# Nanobody swaps against a DUF222 domain-containing protein

The target is a DUF222 domain-containing protein from Actinomycetota.

Target sequence: MEAPQHMRALERANLVRLARAELKRAIARGDMEASEVVADCPWETESMTISELLTSQRRWGRTRARKFLMPLSLNENKQLGTLTSRQRRLLATELATRSTSRETLAV

Starting nanobody: QLQLVESGGGLVQAGGSLRLSCTASGSVAEEGWFRQGPGKEREFVAVIRIKVSLKYYVDSVKGRFTISRDNAKNTLYLQMNSLKSEDTAVYYCAAGLSVREFFNYWGKGTRVTVSS

All structures and effects on binding here are computed predictions, not measurements.

## The framework and the CDR3 loop

Q: What happens when the binder takes the swaps Y56Q and R100Y?

A: A predicted loss, so the starting design remains the current lead. Q56 still lies against target A19 and E22, and Y100 keeps the contact with target C41 while removing a positive charge near target R88. Elsewhere, binder E41 loses its salt bridge to target R8. That may contribute, but neither swap can be singled out.

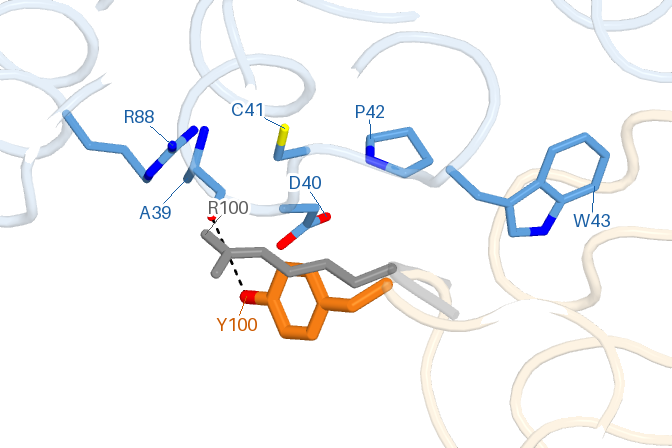
R100Y, with the old side chain gray, the new one orange, and target residues including C41 and R88 blue. Throughout, dashed lines are the polar contacts of just the one model drawn; the text follows the consensus of the predictions, so the two can differ.

Q: Does E101D make a difference?

A: The score is about level, and the lead stays. Either acid only grazes target W43, so its length probably matters little, although binder R100 slips off target C41.

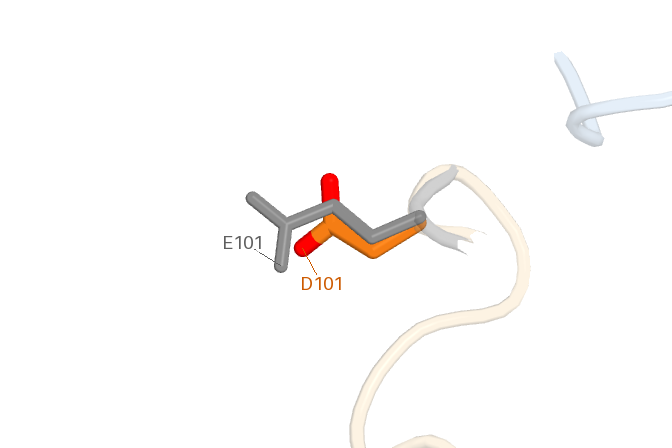
E101D, with no target residue near enough to draw.

Q: What if F102D replaces a ring with an acid?

A: It is a predicted tie and is not kept. Binder F102 rests on target M7, R12, L15 and W43. Aspartate keeps M7 and W43 and forms a salt bridge with R12, which may offset the lost hydrophobic contact.

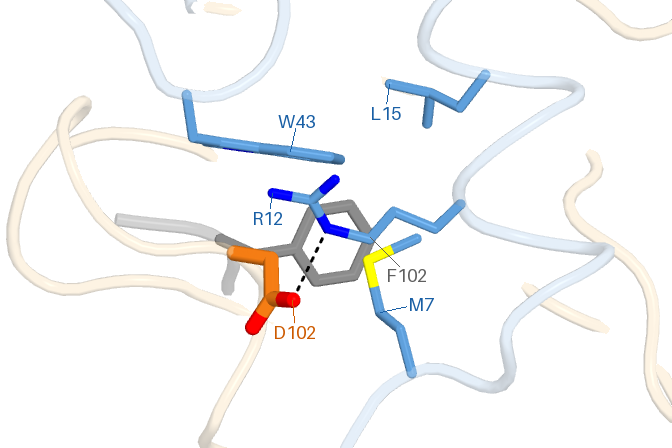
F102D among target M7, R12, L15 and W43.

Q: And F102L together with S53G?

A: The score hardly moves, so the lead stands. Leucine retains target M7, R12 and W43, while binder F103 picks up target L15, perhaps covering for the smaller side chain. Binder position 53 makes no consistent contact either way.

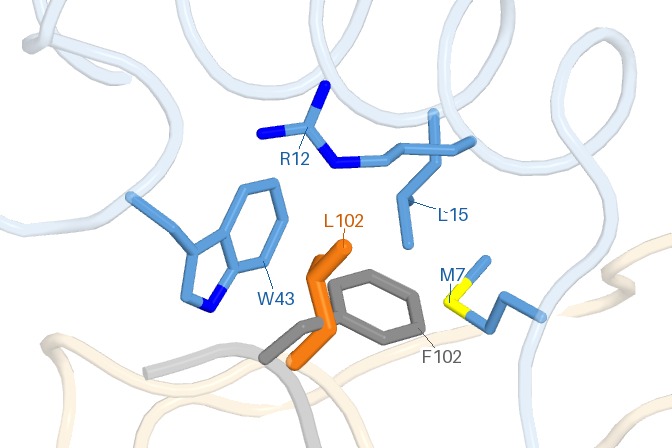
F102L among target M7, R12, L15 and W43.

Q: What comes of adding a side chain with G96N?

A: A predicted gain, and this becomes the current lead. Glycine has no regular partner, and asparagine merely brushes target W43. Elsewhere, binder R42 gains a salt bridge to target E11 and binder L54 meets target L23, though binder K62 nears the like-charged target R25. The benefit may be indirect, through loop shape or the binder's seating.

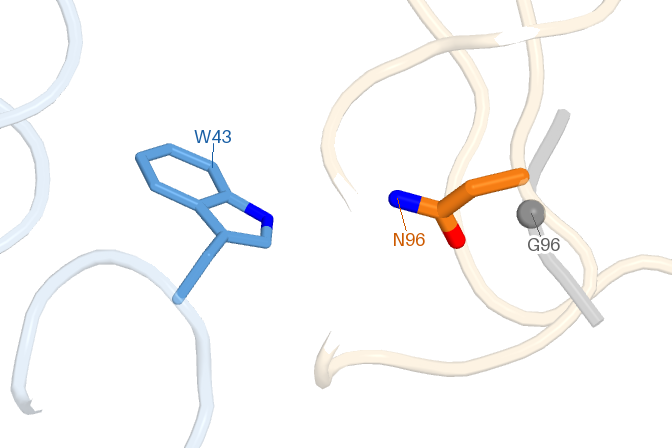
G96N beside target W43.

## Around target P42, W43 and E44

Q: How do R49N and K55Y fare?

A: They bring a large predicted loss and are dropped. Binder R49 lies on target P42 and forms a salt bridge with target E44. The short, neutral asparagine loses the bridge and scarcely reaches P42, while position 55 only skims target E22 before and after. Losing R49 is the likelier cause, though the bridge from binder E41 to target R8 also goes.

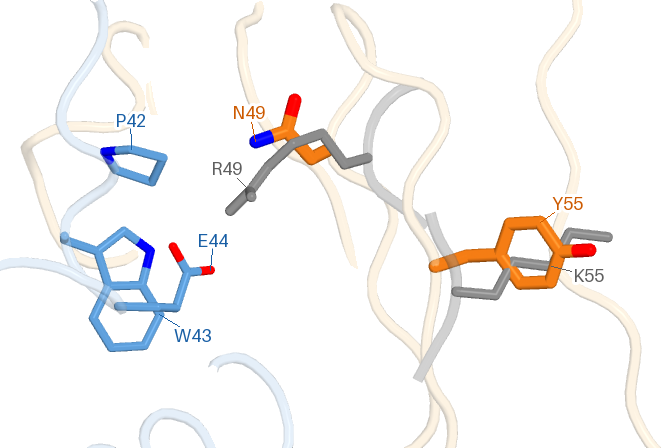
R49N and K55Y, with target P42, W43 and E44.

Q: What about K55I with V99P?

A: The pair is inferior by the score and is set aside. Proline preserves valine's contact with target P42 and its backbone hydrogen bond to target W43, and position 55 stays marginal. These local contacts do not explain the result. Farther off, binder E30 approaches the like-charged target E44, and binder E41 loses its bridge to target R8.

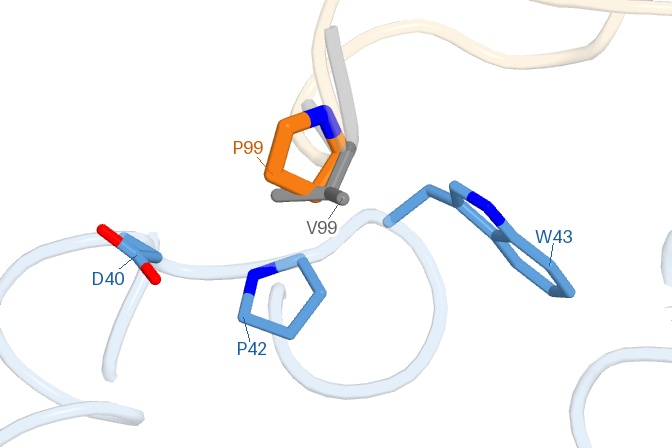
V99P near target D40, P42 and W43.

Q: Suppose two acids are shortened at once, with E30D and E101D?

A: The result is superior by the score, and both swaps enter the lead. Binder D30 keeps the hydrogen bond to target W43 but no longer presses against that residue, and binder L54 gains target A26. Position 101 remains peripheral. Since E101D alone is neutral in the starting design, D30 probably matters more, perhaps by making the same bond with a less flexible side chain.

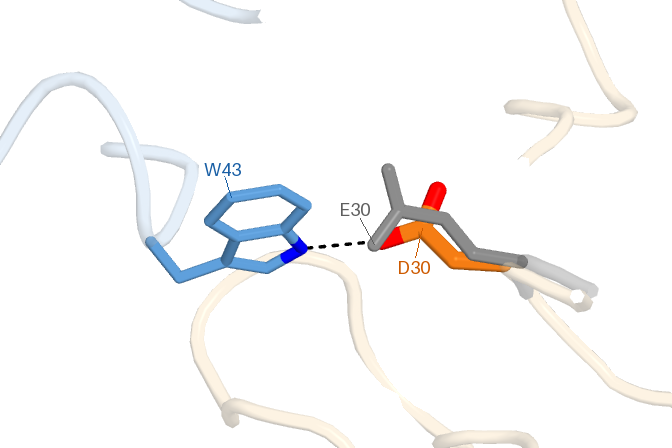
E30D beside target W43.

Q: Where do R49Y and D101V take the design?

A: To a predicted loss, leaving the lead unchanged. Tyrosine contacts target M32 and P42 but cannot replace arginine's salt bridge to target E44. V101, like the aspartate, hardly meets target W43. New salt bridges appear elsewhere, including binder K51 to target D40, but apparently do not compensate.

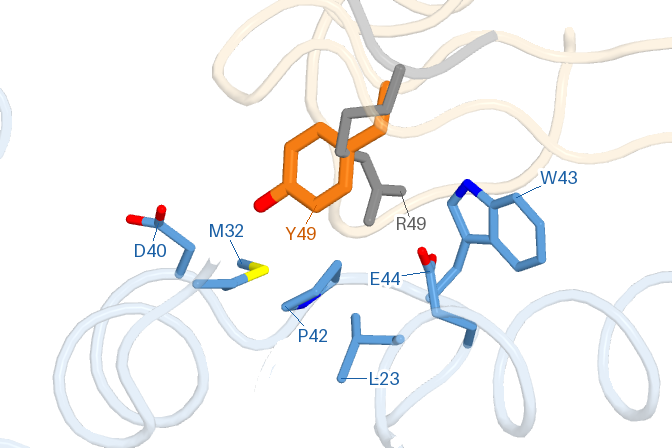
R49Y with target residues including M32, P42 and E44.

## CDR3 and its neighbours around target W43

Q: What does F103T do?

A: It is inferior by the score, so F103 stays. The phenylalanine sits against target W43, whereas threonine finds no lasting contact. This single swap suggests that a large hydrophobic ring suits the tryptophan better than a small polar group.

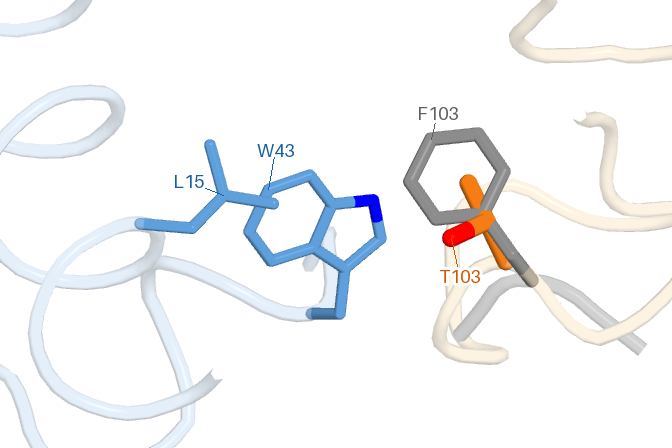
F103T near target L15 and W43.

Q: What if D101E restores the longer acid?

A: The prediction is essentially unchanged, and the lead keeps D101. Both acids sit at the fringe of target W43. Because binder D30 remains in place, this step supports crediting it with the earlier gain.

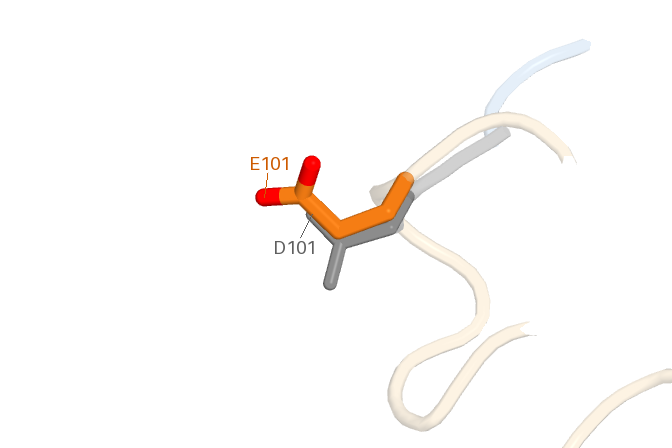
D101E, with no target residue close enough to show.

Q: How does Y56N combine with R100Y?

A: The pair gives a predicted gain and is carried forward. N56 keeps tyrosine's contacts with target A19 and E22. In the lead entering this step, binder R100 hydrogen-bonds to the backbone of target A39 and D40 but lies near the positive target R88. Y100 trades those bonds for contact with target C41 and removes the likely repulsion.

Yet R100Y also belongs to the losing first step, so charge relief cannot be the whole explanation. The difference could lie in asparagine versus glutamine at binder position 56, or in the swaps adopted since.

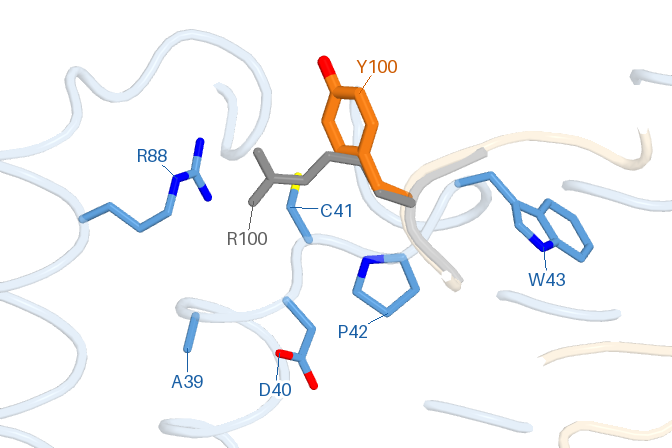
R100Y with target residues including A39, D40, C41 and R88.

Q: What follows from lengthening both acids, with D30E and D101E?

A: A large predicted loss, and neither is kept. E30 still hydrogen-bonds to target W43 and position 101 stays peripheral, but binder E41, F44 and L54 lose packing against target R8, L18 and E22, respectively. With D101E previously neutral, position 30 is the main suspect. Its extra length may shift the binder on the target.

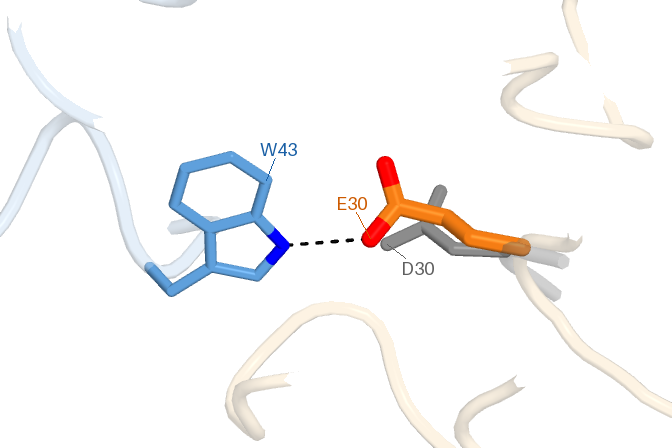
D30E beside target W43.

## The CDR2 region and CDR3

Q: How does the design respond to R49K and K51Y?

A: It is far inferior by the score, and the lead holds. Beforehand, binder R49 engages target P42 and E44, while binder K51 just reaches target E36. The variant cannot be placed reliably, so its contacts are unknown. Lysine's positive charge may be an insufficient substitute for arginine, but K51Y could also be responsible.

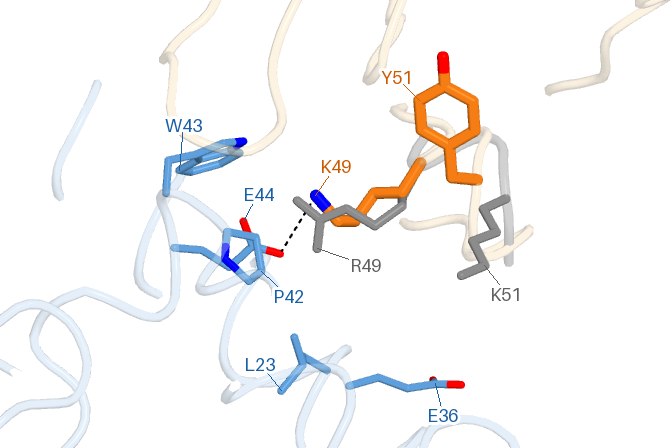
R49K and K51Y, with target residues including E36, P42 and E44.

Q: What is the effect of L54D with F102Y?

A: The predicted loss is large, and the pair is discarded. In the lead, binder L54 lies on target E22 and L23, and binder F102 on target M7, R12, L15 and W43. No trustworthy arrangement emerges for the variant. An aspartate might repel target E22, or tyrosine's hydroxyl might fit poorly in a mostly hydrophobic site, and this step cannot separate the two.

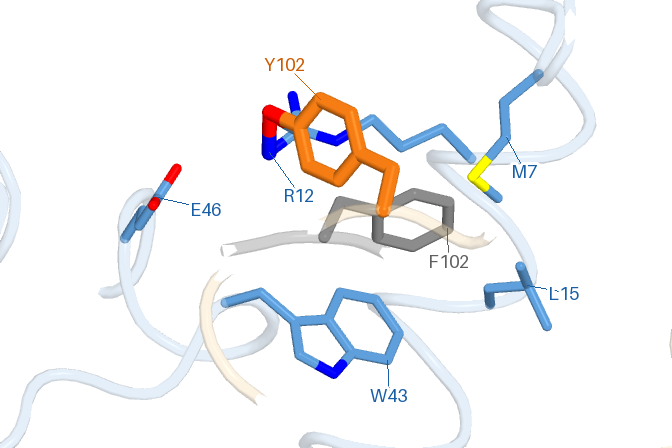
F102Y with target residues including M7, R12, L15 and W43.

Q: And R49M with Y100I?

A: This is a large predicted loss, so the lead is retained. Methionine touches target A19, W43 and E44 but has no charge to maintain the salt bridge. Isoleucine replaces tyrosine's packing on target C41 with glancing contacts to target D40, C41 and W43. Either change could contribute.

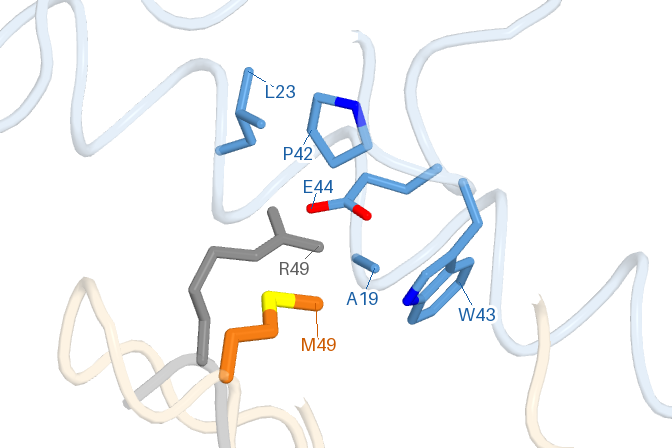
R49M with target residues including A19, W43 and E44.

## The whole interface

The best design carries E30D, Y56N, G96N, R100Y and E101D. It is far superior to the start by the score, and its interface is predicted with confidence.

Final nanobody: QLQLVESGGGLVQAGGSLRLSCTASGSVADEGWFRQGPGKEREFVAVIRIKVSLKNYVDSVKGRFTISRDNAKNTLYLQMNSLKSEDTAVYYCAANLSVYDFFNYWGKGTRVTVSS

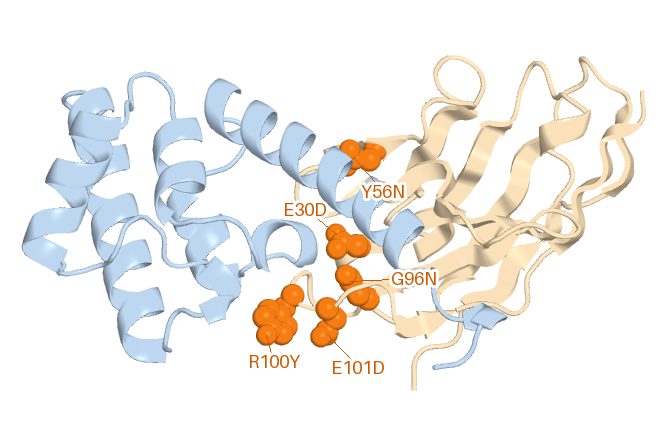
The final complex, with the target pale blue, the binder pale orange and side chains that differ from the start as orange spheres.

The predictions favor a binder that surrounds target W43 with a short hydrogen-bonding acid at 30, a backbone hydrogen bond from V99 and an aromatic ring at 103. They also favor arginine at binder position 49, paired with target E44. Every replacement there loses, although each comes with a second swap. Binder N96 helps despite little direct contact, and N56 with Y100 is favored as a pair.

The modelled interface also rests on hydrophobic binder residues: F34, F44 and F102 cover the patch formed by target M7, L15 and L18, and L54 meets target L23. Binder E41 adds a salt bridge to target R8. Of these, F34, F44 and E41 are never swapped. Binder position 101 accepts either acid, and 102 tolerates leucine or aspartate in the starting design.

The predictions argue against giving up binder R49, lengthening D30 or making 103 small and polar. They also disfavor L54D with F102Y, K55I with V99P, and Y56Q with R100Y, without isolating one culprit in each pair.